# A nanobody against a Thaumasiovibrio YdcH family protein

The target, a YdcH family protein from Thaumasiovibrio: MLGEKHDLVTDFPHFSERIAEMRQQNADFKEMSQQYDDLDKQIRVLELNDSPISDMAFNRLKKHRAHLKDRLYHMLTH

The starting nanobody, numbered sequentially rather than by an antibody scheme: QVQLVESGGGLVQPGRSLRLSCAASGYPVSFLGMAWYRQAPGKQRELVASIKIDGSTNYADSVKGRFTISRDNGKNTVYLQMNSLKPEDTAVYYCNVRFNDYWGQGTQVTVSS

Co-folded model of the target and the binder:
């Protein structure tokens, strides 16, 4: 079973309208949010299937997800 | 931290080709949006080419039709094929994960007669 979804709208439910606006207005935000959602899904698939990559590589993917989340949050709040 | 090692740069004559390689350490490139950037002296770093997780690509107008980004998931490597090189392509070329804040040393490409 896939773990809990952490796509951008699920992580920031009070920002759903702002997320939609930013995706229309800002091409970098749109691409970054798509990469965040895609990366989250890939991490959840890797966790379910006893990840075929090293623990260090998996942790780097999780760190990148956290980095994208922080940047997206900053864009949503400023 | 992303560990990416660029190679394949050098001095070439105008009209020639080079292929740059980006070996990723610890990150399978199939899980990440990847891109090539370049920075000429005194100029800002610019996006040259990108490849998304789904394989779709995008190019700066100045390189369309001449450069091709690709990846080999089995070798965990991203490539930039650069054809019909011009002196204005002279720069340090960097590979990176899209939207990452950390940069390696890059690989120098010099196009000169």
């Amino acid at each position: 079973m896939l773990g809990e979804k952490h796509d951008l709208v699920t992580d920031f439910p009070h920002f759903s309208e702002r997320i939609a606006e930013m995706r229309q207005q800002n091409a970098d935000f749109k691409e970054m949010s798509q990469q965040y959602d895609d990366l989250d899904k890939q991490i959840r698939v890797l966790e379910l299937n006893d990840s075929p990559i090293s623990d260090m590589a998996f942790n780097r993917l999780k760190k990148h997800r956290a980095h994208l989340k922080d940047r997206l949050y900053h864009m949503l709040t400023h | 931290q992303v560990q990416l090692v660029e190679s394949g740069g050098g001095l070439v004559q105008p009209g020639r080709s080079l292929r740059l390689s980006c070996a990723a350490s610890g990150y399978p490139v199939s899980f990440l949006g990847m891109a090539w950037y370049r920075q000429a002296p005194g100029k800002q770093r610019e996006l040259v080419a990108s490849i998304k997780i789904d394989g779709s690509t995008n190019y700066a107008d100045s390189v369309k039709g001449r450069f091709t980004i690709s990846r080999d998931n089995g070798k965990n490597t991203v490539y930039l094929q650069m054809n019909s090189l011009k002196p204005e392509d002279t720069a340090v070329y960097y590979c990176n994960v899209r939207f990452n804040d950390y940069w390696g040393q890059g690989t120098q490409v010099t196009v000169s007669s």

Every structure and outcome here is a computed prediction, and none has been tested experimentally.

## CDR1 and CDR3 against the target's helices

The predicted interaction between the target and the Y27I+F31L+F99R+D101E variant suffers badly. In the starting design, our first parent, binder Phe31 lies against target Gln42, Leu46 and Leu61. Binder Phe99 nestles against target Met32 and Leu68, and binder Asp101 forms a salt bridge with target Arg71. Putting a positive charge in that greasy spot near Arg71 could be costly, but the variant has no reliable pose and no single mutation can be blamed.

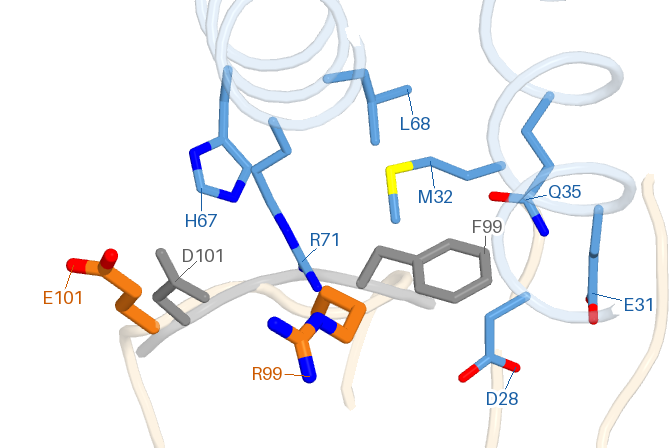
F99R and D101E overlaid on the parent's pose near target Met32, Leu68 and Arg71, with old side chains gray, new ones orange and target residues blue. Dashes in these pictures mark polar contacts in a single prediction; the text counts only contacts that most of the models share.

For G26V+L32M+R98N+F99W, predicted affinity falls far below the parent's, again without a dependable pose. Among other changes, it removes the charge that pairs binder Arg98 with target Glu31 and replaces binder Leu32, which rests on target Leu61 and His64.

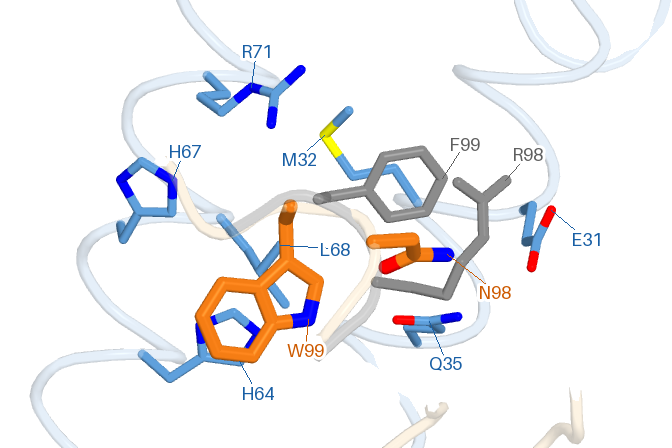
F99W and R98N overlaid on the parent's pose near target Glu31, Met32 and Leu68.

When F99W is introduced alone, the modelled complex is about as tight as before, so the parent stays. Binder Trp99 keeps the contacts with target Met32 and Leu68 and the backbone hydrogen bonds to His67 and Arg71, while trading Glu31 and Gln35 for Asp28 and Arg71. The larger ring alone therefore does not account for the previous loss.

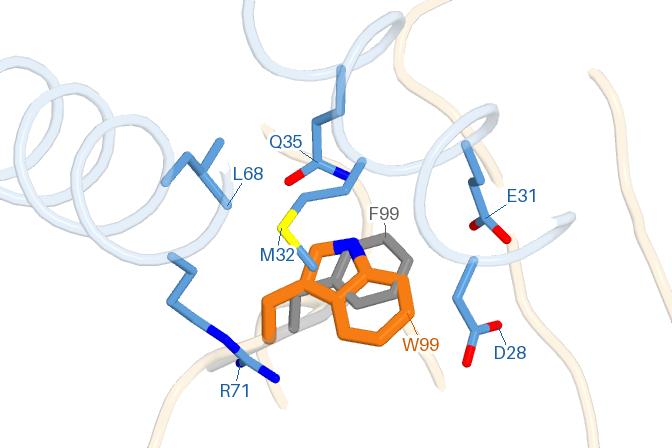
F99W beside target Asp28, Met32, Leu68 and Arg71.

## The contacts at target Asp38 and Arg60

What I53Y in CDR2 is predicted to do to binding is weaken it. Binder Ile53 leans on target Asp38, and a long aromatic side chain may not fit there, though the variant's placement is too uncertain to tell.

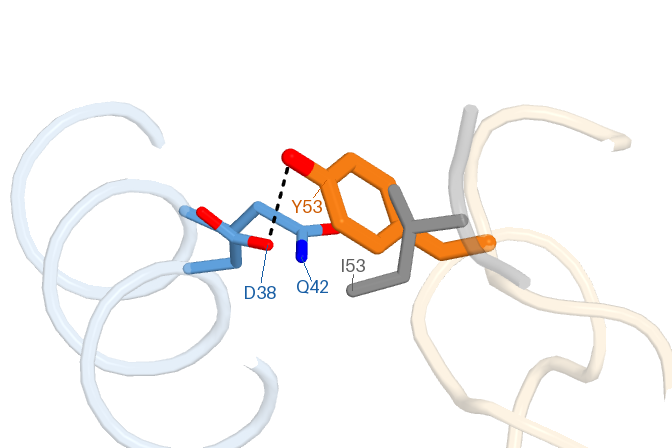
I53Y beside target Asp38 and Gln42.

Swap in Y27I in CDR1 and the nanobody ends up a stronger predicted binder, making this the new parent. Binder Ile27 touches target Arg60 just as tyrosine did, so the gain may come from shifts elsewhere. The backbone of binder Gly26 now hydrogen-bonds to Arg60, and binder Lys52 reaches target Glu31 and Gln34, although the Asp101 salt bridge is lost.

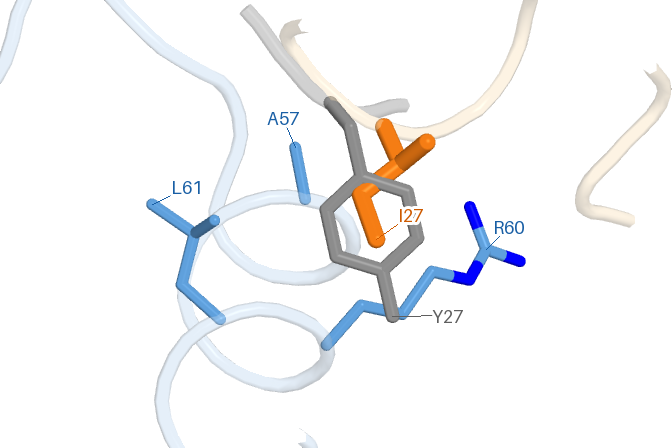
Y27I beside target Ala57, Arg60 and Leu61.

## Binder positions 98 to 100 and nearby loops

Relative to this parent, R98P makes the nanobody a far poorer predicted binder, with no credible pose. Binder Arg98 now forms salt bridges with target Asp28 and Glu31. Proline removes the charge and also constrains the CDR3 backbone, and either effect could explain the loss.

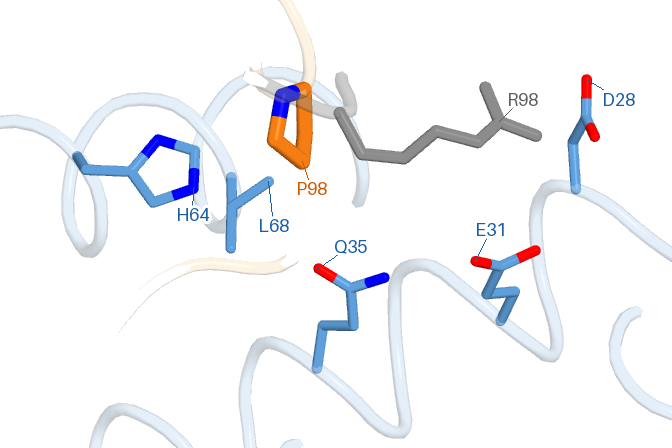
R98P overlaid on the parent's pose near target Asp28 and Glu31.

The modelled interaction with the R98F+F99Y+N100L variant suffers heavily, and its position is unresolved. Phenylalanine cannot pair with the target's acids, and leucine cannot make the side-chain hydrogen bond that binder Asn100 could offer target His64. Extra hydrophobic surface seems a poor exchange for these polar partners.

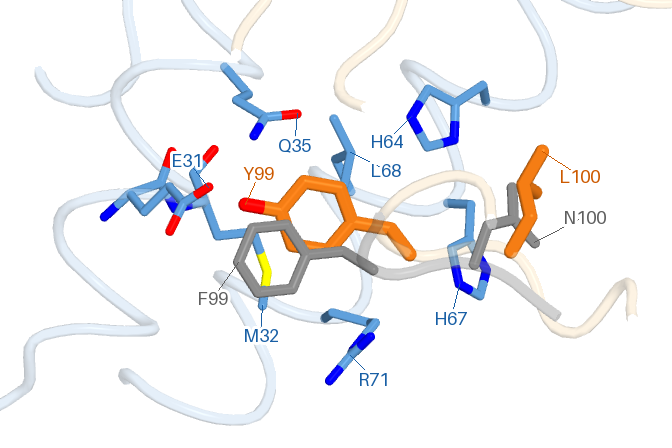
F99Y and N100L overlaid on the parent's pose near target Met32, His64, His67 and Leu68.

For I27Y+K52R+N100H, computed affinity falls steeply and no trustworthy pose emerges. Besides undoing Y27I, it enlarges binder Lys52 and Asn100, which hydrogen-bond to target Gln34 and His64 respectively. Such bonds depend on geometry, so even another polar residue may fail to preserve them.

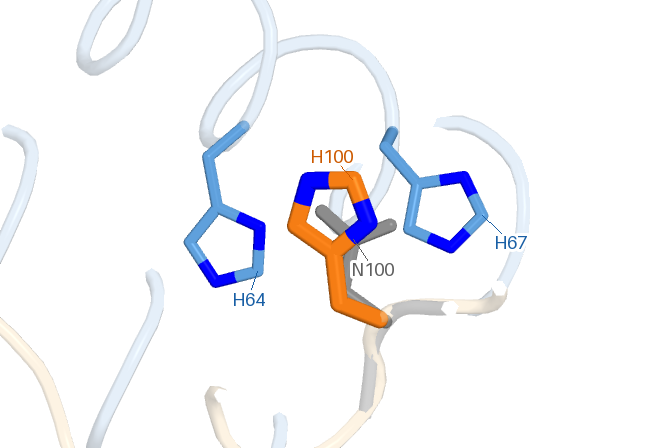
N100H beside target His64 and His67.

When I27Y+G33Y+R98K+N100H is introduced, the predicted complex is much weaker and cannot be placed with confidence. Binder Gly33 had offered a backbone hydrogen bond to target Gln35. Lysine keeps the charge at binder position 98 but lacks arginine's broad guanidinium group, which may matter for bridging the target's acids. The mutations' separate effects remain unknown.

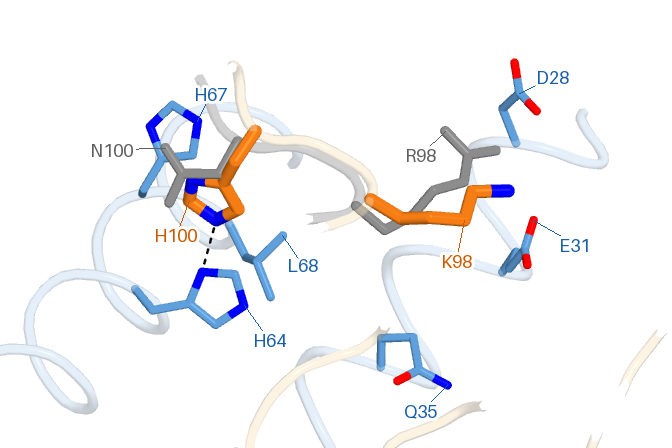
N100H and R98K beside target Asp28, Glu31, His64 and His67.

## Binder positions 31 to 33

What L32F does to predicted binding is weaken it. Binder Phe32 meets the same target residues as leucine, Leu61 and His64, and binder Pro28 gains contact with the target's Ile53. These contacts do not explain the decline.

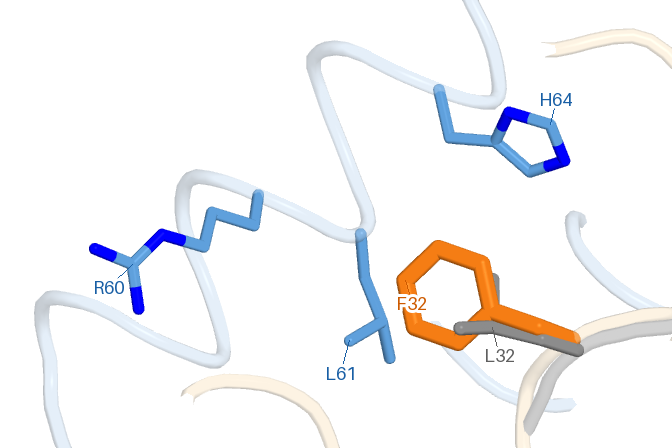
L32F beside target Arg60, Leu61 and His64.

Swap in F31Y+L32F+G33Y and the nanobody ends up a stronger binder in the model, so all three are carried forward. Where glycine had no side chain, binder Tyr33 lies along target Glu31, Gln34, Gln35 and Asp38 and hydrogen-bonds to Asp38. A ring tipped with a hydroxyl suits this polar surface. Binder Tyr31 adds the target's Ile53 to its contacts, while Phe32 keeps Leu61 and His64. L32F was unfavorable alone, so its neighbors either outweigh its cost or change its fit.

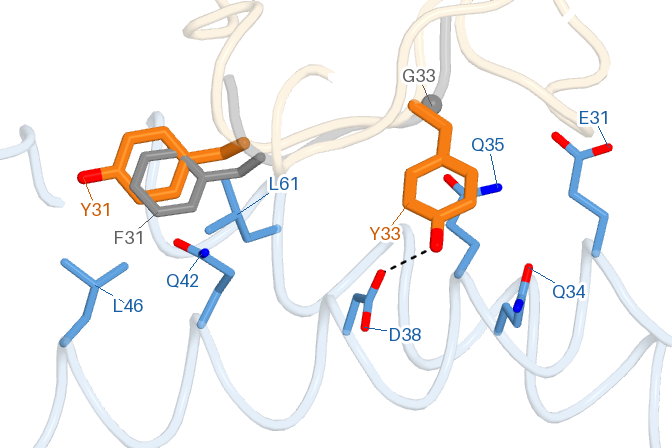
F31Y and G33Y beside target Gln35, Asp38, Gln42, Leu46 and Leu61.

Relative to the new parent, F32I is expected to give a far poorer binder, and its pose is uncertain. Isoleucine is shorter and branches next to the backbone, so it may not reach target Leu61 and His64 as leucine and phenylalanine do.

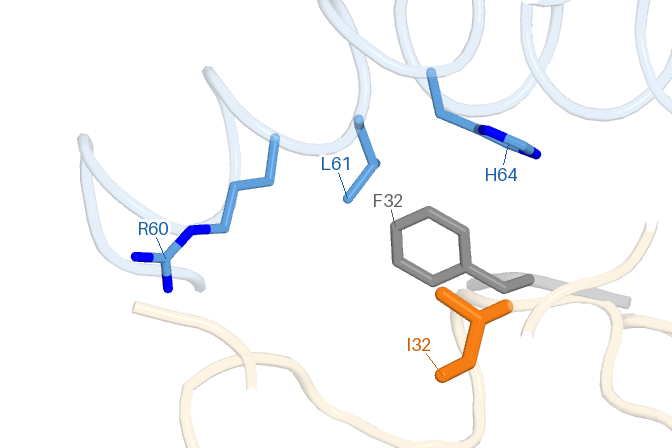
F32I overlaid on the parent's pose near target Leu61 and His64.

## Around target His64 and Leu61

The predicted interaction with the N100Y variant is essentially unaffected, and the parent is retained. Binder Asn100 by now only grazes target His67. Tyrosine gains contact with target His64, but binder Gly26 loses its hydrogen bond to Arg60, and the two changes may cancel.

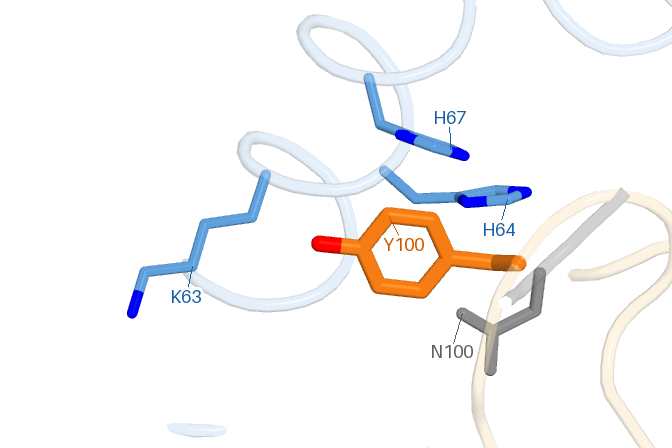
N100Y beside target Lys63, His64 and His67.

For Y31F, predicted affinity falls below the parent's. Both rings touch target Gln42, Leu46, Ile53 and Leu61. The comparison isolates the hydroxyl of binder Tyr31 as useful here, although no hydrogen bond appears that would explain why.

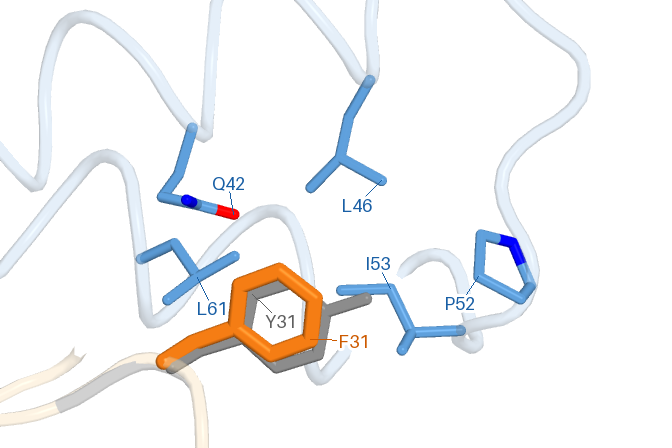
Y31F beside target Gln42, Leu46, Ile53 and Leu61.

When V97I is introduced in CDR3, the modelled complex is tighter, and this variant becomes the parent. Binder Ile97 rests on target His64 as valine did. Meanwhile binder Phe32 gains target Leu39 and Arg60, and the Tyr33 backbone hydrogen-bonds to Gln35, though Gly26 lets go of Arg60. The extra carbon may help seat CDR1 more snugly.

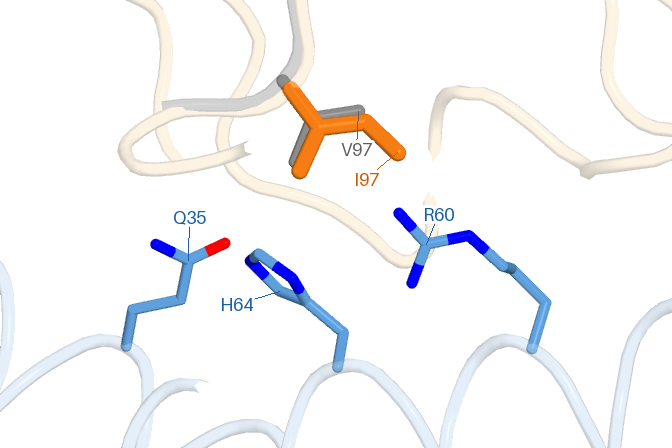
V97I beside target Gln35, Arg60 and His64.

What F32L+R98S+F99W does to computed binding is weaken it sharply. Binder Leu32 no longer reaches target Leu39 or Arg60, Ser98 loses the salt bridges to Asp28 and Glu31, and Trp99 gives up Glu31 and Leu68. Since F99W was neutral in an earlier parent, the other two mutations are the likelier causes.

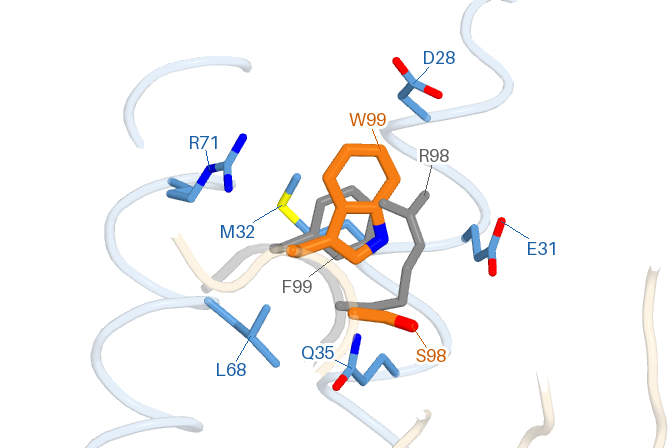
F99W and R98S beside target Asp28, Glu31, Met32 and Arg71.

Swap in Y31F+Y33F+R98Y and the nanobody ends up a much weaker predicted binder, with no settled pose. It loses the useful hydroxyl at binder position 31, the Tyr33 hydroxyl that can bond to target Asp38 and the Gln34 backbone, and the Arg98 charge. All could contribute.

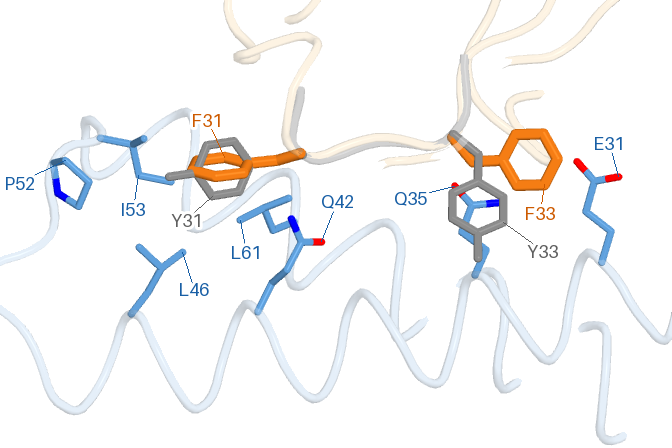
Y31F and Y33F overlaid on the parent's pose near target Glu31, Gln35, Gln42 and Leu46.

## The rim near target Asp38 and Gln42

Relative to the parent, I27Y+P28A+S30I+I53S makes a better predicted binder, and all four mutations are kept. Binder Tyr27 still meets target Arg60, so isoleucine is not required there. Binder Ala28 and Ile30 only brush target Ala57 and Gln42 respectively, and Ser53 makes lighter contact with Asp38 and Gln42 than isoleucine did. Framework Val2 gains target Met56. These modest changes do not reveal which mutation helps.

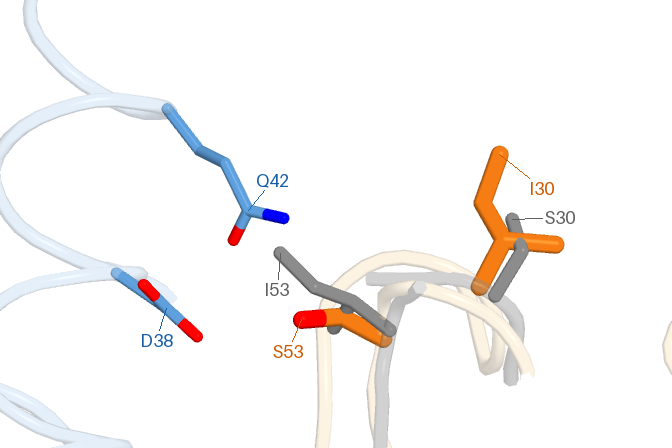
I53S and S30I beside target Asp38 and Gln42.

The predicted interaction with the S53A variant suffers severely, leaving no reliable pose. Binder Ser53 makes only glancing contact with target Asp38 and Gln42, so the contacts do not explain a drop this large. Its hydroxyl may support the loop or suit the polar surroundings, although earlier parents managed with isoleucine.

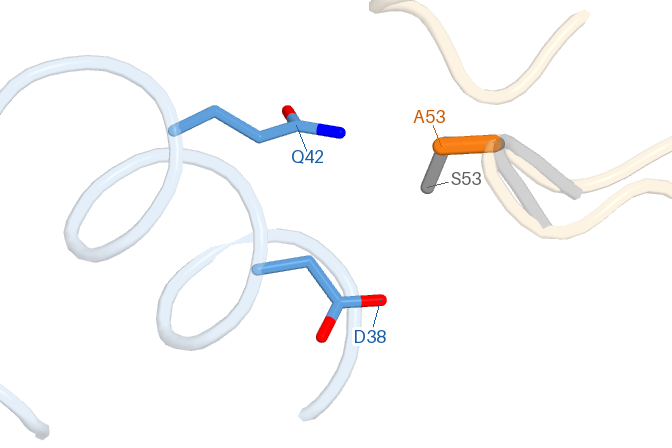
S53A overlaid on the parent's pose near target Asp38 and Gln42.

## What this target wants from a binder

The best design overall is the I27Y+P28A+S30I+I53S variant, which has a confidently modelled interface and is predicted to bind far better than the start. Its net mutations are P28A+S30I+F31Y+L32F+G33Y+I53S+V97I.

Its sequence is: QVQLVESGGGLVQPGRSLRLSCAASGYAVIYFYMAWYRQAPGKQRELVASIKSDGSTNYADSVKGRFTISRDNGKNTVYLQMNSLKPEDTAVYYCNIRFNDYWGQGTQVTVSS

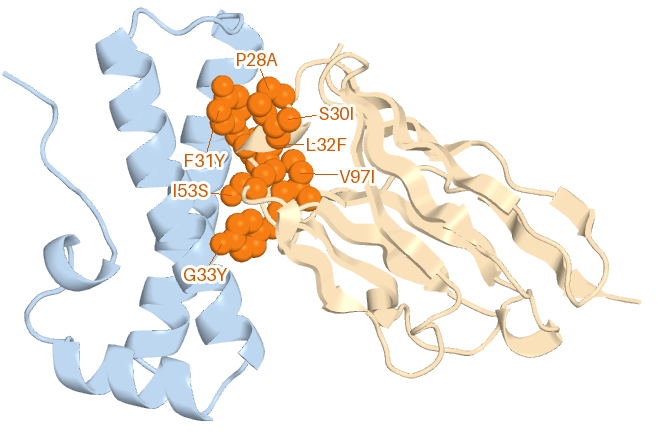
The final complex, with the target pale blue, the binder pale orange and side chains that differ from the start as orange spheres.

The predictions favor an aromatic run in CDR1. Binder Tyr31 covers target Gln42, Leu46, Ile53 and Leu61, and does better than phenylalanine. Binder Phe32 lies against target Leu39, Leu61 and His64, but is favored only in the company of Tyr31 and Tyr33. Binder Tyr33 supplies both a ring and hydrogen bonds along the target's polar stretch from Glu31 to Asp38.

In CDR3, they favor isoleucine at 97 against target His64, arginine at 98 for Asp28 and Glu31, and an aromatic at 99 against Met32 and Leu68, with its backbone bonded to His67 and Arg71. At the edges, binder Lys52 hydrogen-bonds to target Gln34 and Val2 touches Met56 and Arg60, while positions 27 and 100 tolerate more than one side chain.

The predictions argue against isoleucine at binder position 32, tyrosine or alanine at 53, and removing the CDR1 tyrosine hydroxyls. They also argue for keeping Arg98: every variant that replaces it is predicted to bind far worse, although only proline is tried alone.